# Designing a helical minibinder against an antibiotic biosynthesis monooxygenase

A tryptophan sits on one helix of this site, next to an arginine and across from a patch of phenylalanines and aliphatic side chains. The target is an antibiotic biosynthesis monooxygenase from Chloroflexota, and the binder is a 93-residue minibinder. All structures here are computed, and each change in binding is a model's prediction for that variant's interface, with nothing measured.

Target sequence: MIVVINRLHVAADYSSHLEQAFGNARRMDNVPGCLGFEFLRNEAGGEYLVVTRWSDREAYEAWRASDSFQQAHSRTDPDSPVKAELGLYDVLTHTPLVLSR

Starting binder: MSEMERFIREAEELIKESEELEKKIPLSDEMLTFYKLSLMFGKQDLEEIKENPDAEDAFSYAKFLVDFLKFILEILKHPQRRNERERERERSQ

Here is the predicted structure of the unmutated complex.
Amino acid sequence: MIVVINRLHVAADYSSHLEQAFGNARRMDNVPGCLGFEFLRNEAGGEYLVVTRWSDREAYEAWRASDSFQQAHSRTDPDSPVKAELGLYDVLTHTPLVLSR
Amino acid sequence: MSEMERFIREAEELIKESEELEKKIPLSDEMLTFYKLSLMFGKQDLEEIKENPDAEDAFSYAKFLVDFLKFILEILKHPQRRNERERERERSQ
């Protein structure tokens, strides 16, 4: 199992759009190998974590690459209102959440 | 055409344009990951709106969806729009 974390820095003018789009409850059951989604904001604002959980790396990579242009090393636009840093993490330990009733 | 039907049609067109550009534009892994989630969520929102167009919040939801899809498309098109503006400027000289 892996966790994919995309760290986003978003220009202030776009924060509300991002929060409304990503802040809804989401159905992930039609995405092969996807086990969950979380959307986090840092306390100060302006930084978000988009967290997805996958059965394995191959499932994530197949989803990301489906119907997409597969060129490595695209150019980054420094003027983009969204900047992103991606990390892939092997899950070394999992303790289930304790949900209130 | 009603305003709701206009928003739904506009969202469909924005999704189609985004999908065609995704096939042609190289994106970094991080931007592709962001973009594919954004588009998937936009499609979910559109399907929900189409299933319940008379819901209390359906109009504001549809308007928000269109605005968000425009934002996503602008991120995709940003380098292309610059190239078009540069070419237009060059042609006027």

The binder's second helix runs past the target's Trp63 and Phe22, while its third lies along the target's Tyr14, His17 and Ala21. Mutations are always in the binder. Each variant is built on and compared with the reference, the best design up to that point.

## The second helix and its neighbours

Lys36 to Met with Arg82 to Gln is predicted to weaken binding. Methionine still lies against the target's Trp63 and Arg64, but cannot make the lysine's hydrogen bonds to Ser66. Gln82 gives up salt bridges to the target's Asp77 and Asp79, so either polar loss could matter.

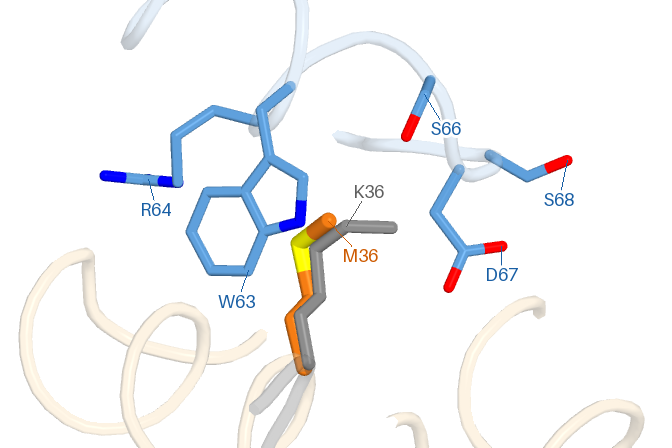
Lys36 to Met near target Trp63, Arg64 and Ser66, with the old side chain gray, the new one orange and target residues blue. The close-ups each come from a single predicted structure, whose polar contacts are dashed; a bond that most other predictions lack is treated as absent in the text.

Combining Lys23 to Leu, Lys36 to Arg, Leu37 to Ile and Phe64 to Tyr also ranks worse. Ile37 gains the target's Phe37 and Val50, but Tyr64 loses His17. Arg36 keeps the charge yet trades the bonds to target Ser66 for one to the Arg64 backbone, hinting that charge alone cannot replace this lysine.

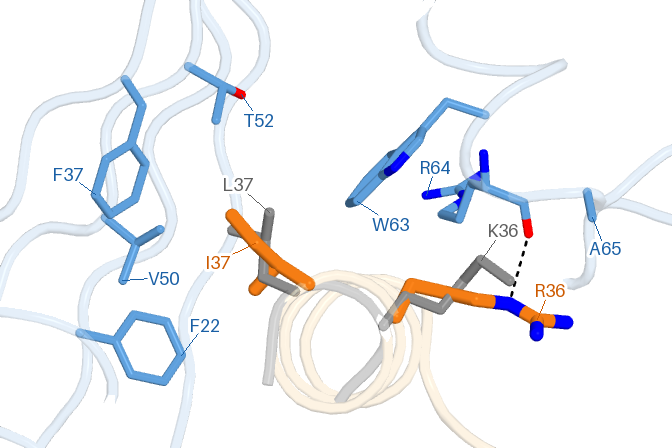
Leu37 to Ile and Lys36 to Arg, with target Phe22, Val50, Trp63 and Arg64.

With Glu22 to Asn and Phe41 to Asp, predicted binding is far weaker, and the model cannot place the binder reliably. Glu22 hydrogen-bonds to the target's Ser68 in the reference, while Phe41 nestles among its Phe22, Met28 and Phe37. A carboxylate in that greasy patch is the likelier problem, since it must shed water without an obvious partner.

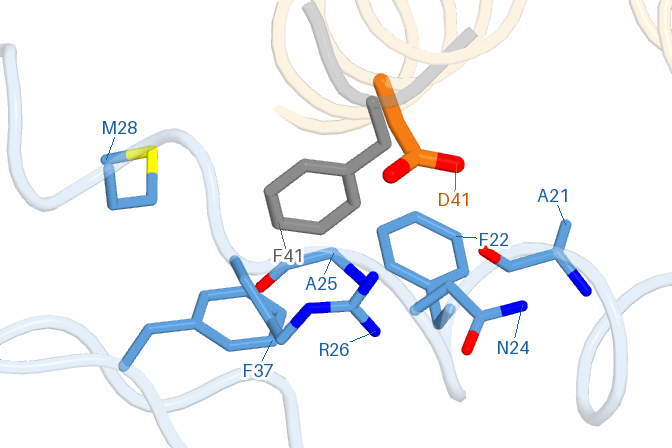
Phe41 to Asp, with target Phe22, Arg26, Met28 and Phe37.

Lys24 to Gln, Glu30 to Arg, Phe41 to Trp and Tyr61 to Met together are expected to hurt. Trp41 keeps the phenylalanine's packing partners, and Arg30 keeps the backbone hydrogen bond to target Asn6. The other two positions were only marginal contacts, so no clear cause emerges.

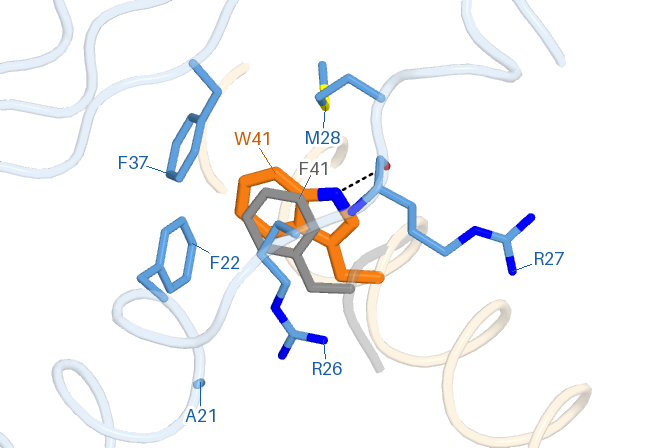
Phe41 to Trp, with target Phe22, Arg26, Arg27 and Met28.

The variant carrying Ile25 to Val, Leu27 to Asp, Leu32 to Phe and Ser38 to Glu ranks far worse and yields no trustworthy complex. Ser38 originally sits against the target's Phe22, where a larger, charged side chain plausibly fits badly, though any of the four could contribute.

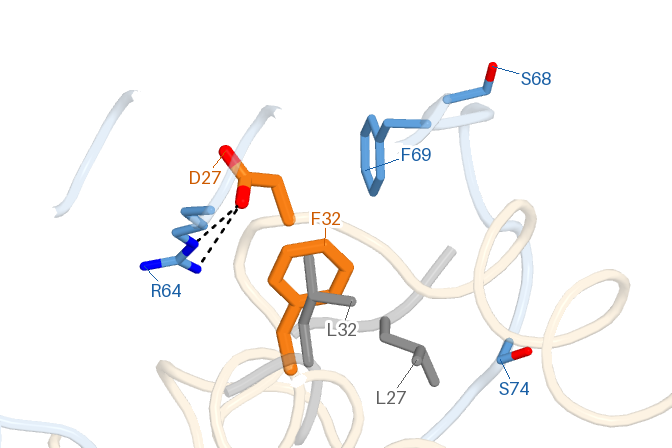
Leu32 to Phe and Leu27 to Asp, with target Arg64, Ser68, Phe69 and Ser74.

## The aromatic side chains

After Phe34 to Val and Phe71 to Tyr, the modelled interaction gets much weaker. Phe34 spans the target's Leu8, Leu18, Phe22 and Val82, of which the short valine reaches only Leu8. Tyr71 leaves the target's Pro81 and Val82 for His17, and the binder shifts position, perhaps because the hydrophobic pocket is underfilled.

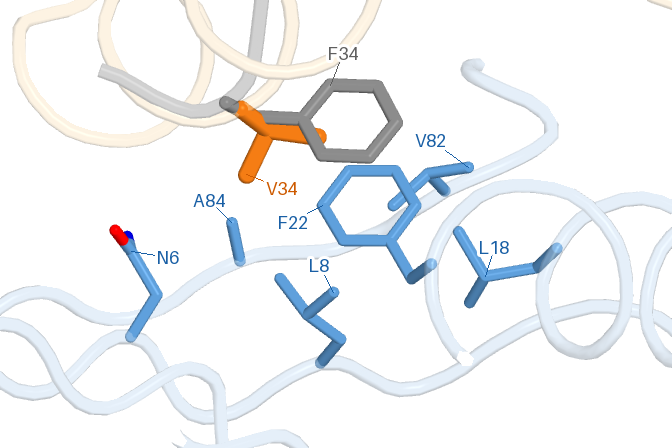
Phe34 to Val, with target Leu8, Leu18, Phe22 and Val82.

Phe68 to Leu plus Phe71 to His is predicted to weaken binding sharply. Leu68 holds the target's Ala21 but loses Phe22, and His71 likewise swaps Pro81 and Val82 for His17. Smaller or more polar side chains probably cover this largely nonpolar surface less well.

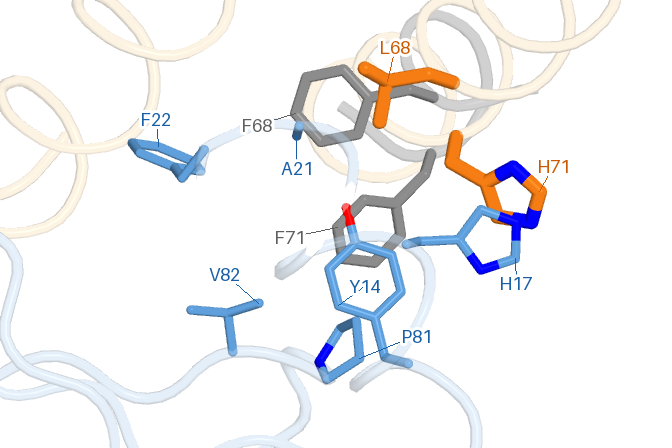
Phe71 to His and Phe68 to Leu, with target Tyr14, His17, Ala21 and Phe22.

Predicted binding drops with Ile25 to Tyr and Phe41 to Ile. Tyr25 finds no lasting partner. Ile41 still touches the target's Phe22 but misses Met28 and Phe37, and the salt bridge from binder Asp45 to target Arg26 goes too. A branched side chain seems to lack the ring's reach.

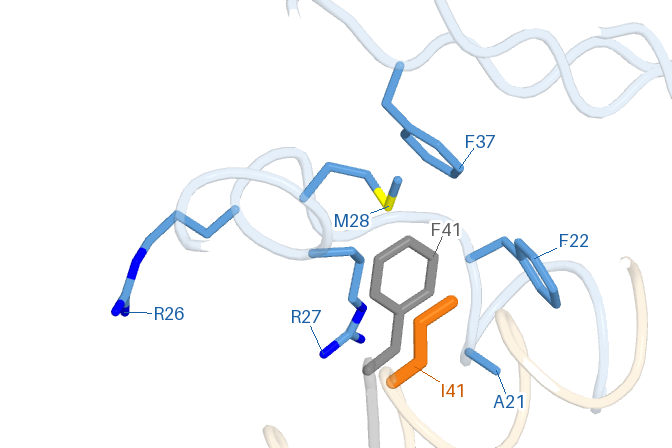
Phe41 to Ile, with target Phe22, Arg27, Met28 and Phe37.

## The face against the target's sheet

Thr33 to Asp with Leu37 to Met ranks better. Asp33 keeps the hydrogen bond to the target's Tyr60 and adds one to Asn6. Met37 retains the target's Phe22 and Trp63 while extending to Val50 and Thr52 on the sheet, a reach that suits a long, flexible side chain. Both mutations enter the reference, with the credit unresolved.

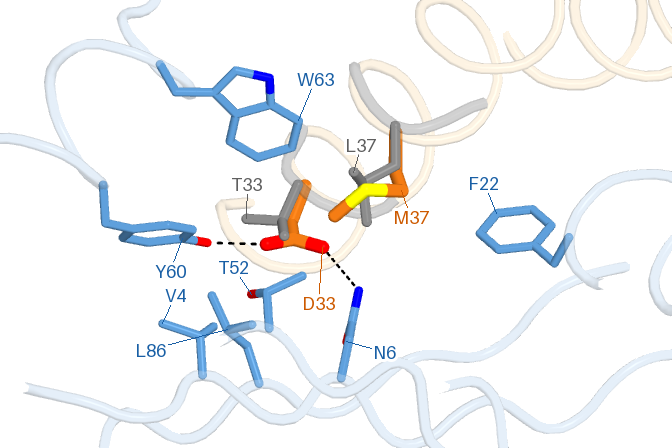
Thr33 to Asp and Leu37 to Met, with target Asn6, Thr52, Tyr60 and Trp63.

Glu30 to Ser, Met31 to Ile, Met37 to Tyr and Phe64 to Met leave predicted binding about level. Tyr37 adds the target's Met28 and Phe37, whereas Ile31 only grazes Val82 and Met64 loses Ala21. Gains and losses may cancel, and the reference stays.

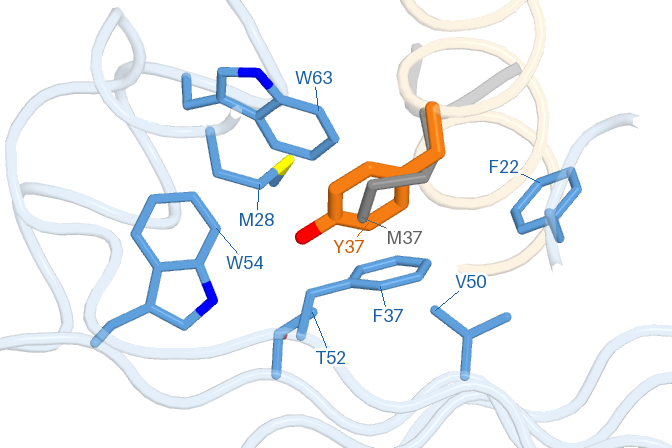
Met37 to Tyr, with target Phe22, Met28, Phe37 and Trp63.

Asp29 to Arg and Glu30 to Val are expected to hurt badly. Asp29 forms a salt bridge with the target's Arg64. Its replacement finds the target's Glu61 but brings positive charge close to Arg57 and Arg64, so repulsion is a reasonable suspect. Val30 also loses the backbone bond to target Asn6.

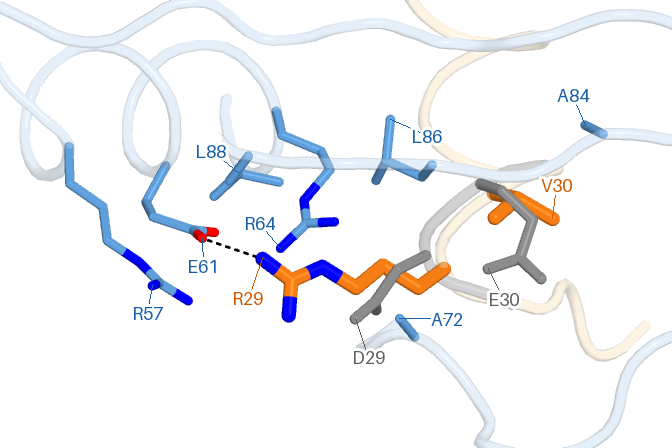
Asp29 to Arg and Glu30 to Val, with target Arg57, Glu61, Arg64 and Leu86.

For Glu30 to Gln with Phe34 to Met, predicted binding is much weaker. Gln30 preserves the glutamate's contacts, but Met34 loses the target's Leu18 and Phe22. Valine lost the same partners, which suggests that this pocket needs the breadth of a ring.

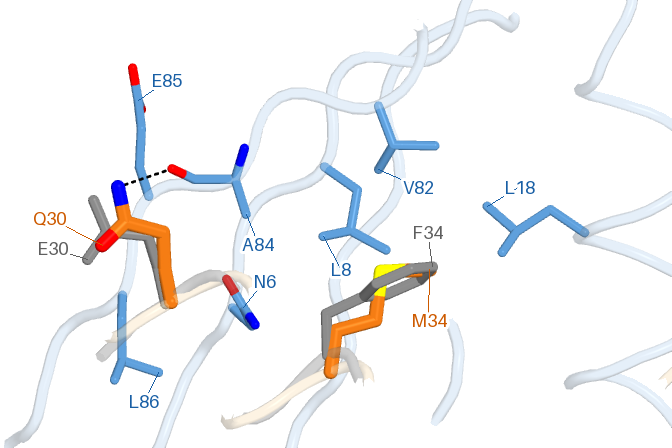
Glu30 to Gln and Phe34 to Met, with target Asn6, Leu8, Leu18 and Val82.

Mutating Asp29 to Tyr and Asp33 to Tyr ranks far worse. Both rings touch more of the target, including Phe69, but the salt bridge to its Arg64 disappears, as does binder Glu30's backbone bond to Asn6. The added bulk may keep the helix from seating properly.

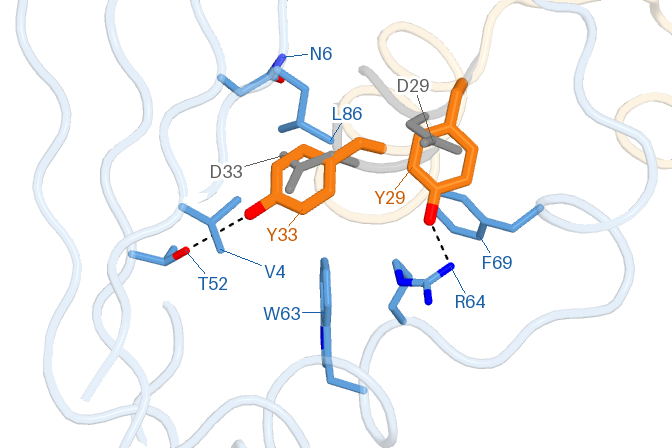
Asp33 to Tyr and Asp29 to Tyr, with target Asn6, Trp63, Arg64 and Phe69.

Glu30 to Gly, Asp33 to Leu, Phe64 to His and Arg82 to Gln are together predicted to strengthen binding. Gly30 keeps the bond to target Asn6, which needs no side chain. Leu33 exchanges hydrogen bonds for packing against the target's Trp63 and Arg64, and binder Leu27 gains a backbone bond to target His73. His64 and Gln82 make only glancing contact. Closer seating of the second helix could explain the gain, and all four mutations carry forward.

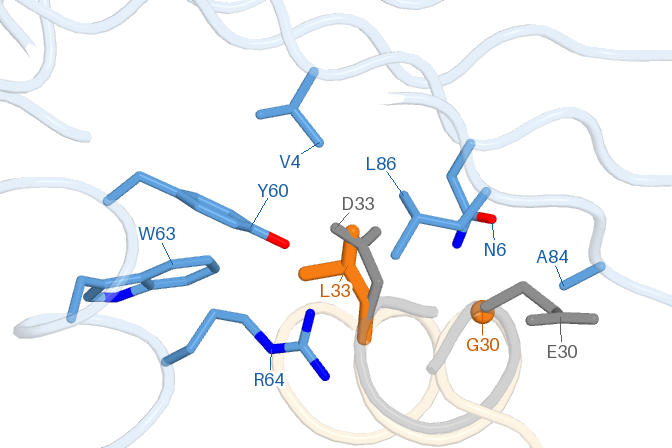
Asp33 to Leu and Glu30 to Gly, with target Asn6, Trp63, Arg64 and Leu86.

## The loops and flanking helices

The modelled interaction weakens with Pro26 to Ala and Leu33 to Glu. Glu33 gains a hydrogen bond to the target's Tyr60 and a salt bridge to Arg64. However, Ala26 loses the proline's contact with target His73, and Leu27's backbone bond there goes too. Since aspartate at 33 appeared in an improved variant, a loosened loop is as plausible a cause as the charge.

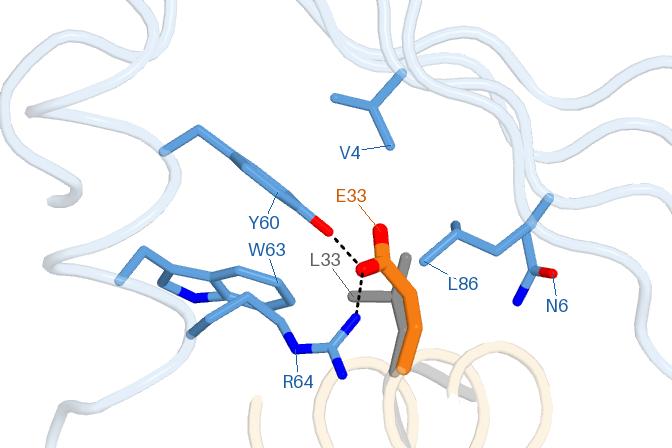
Leu33 to Glu, with target Asn6, Tyr60, Trp63 and Arg64.

Glu22 to Arg with Phe71 to Leu is expected to help. Arg22 trades a backbone bond to the target's Gln70 for a salt bridge with Asp67, which binder Lys36 now pairs with too. Leu71 keeps the target's Tyr14 and His17, while binder Ile75 gains Pro81. Better charge matching may contribute, though neither mutation is tested alone. Both are kept.

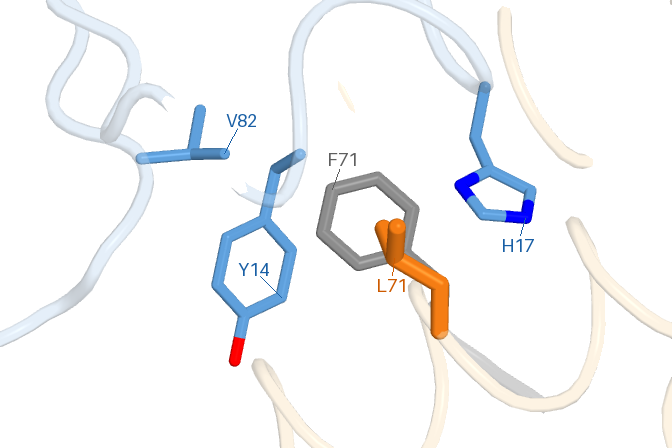
Phe71 to Leu, with target Tyr14, His17 and Val82.

## The whole interface

That last variant is the best overall, ranking far better than the start with a confidently predicted interface. It differs from the start by Arg22, Gly30, Leu33, Met37, His64, Leu71 and Gln82.

Final binder: MSEMERFIREAEELIKESEELRKKIPLSDGMLLFYKMSLMFGKQDLEEIKENPDAEDAFSYAKHLVDFLKLILEILKHPQRQNERERERERSQ

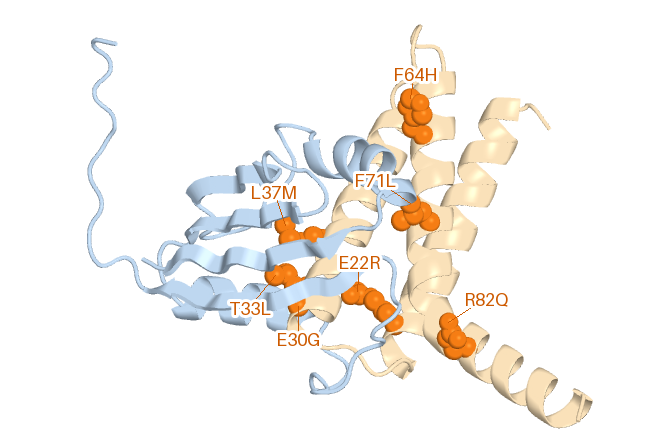
The final complex, with the target pale blue, the binder pale orange and side chains that differ from the start as orange spheres.

Because every variant combines mutations, the preferences at single positions are inferences. The predictions favor a hydrophobic stripe on the binder's second helix: Phe34 against the target's Leu8, Leu18, Phe22 and Val82, Phe41 against its Met28 and Phe37, and Leu33 and Met37 beside its Trp63. On the third helix, they favor nonpolar Phe68, Leu71 and Ile75 covering the target's Ala21, Tyr14 and Pro81.

Around that core, the favored binder has Asp29 facing target Arg64, Lys36 bonding to target Ser66, and Arg22 joining that lysine at target Asp67. Its Pro26 and Leu27 hold the loop against target His73, and glycine suffices at position 30 for the backbone bond to target Asn6. The predictions argue against shrinking the rings at binder positions 34 and 41, placing acids at 38 or 41, using more polar rings at 71, putting positive charge at 29, or crowding 29 and 33 with aromatics.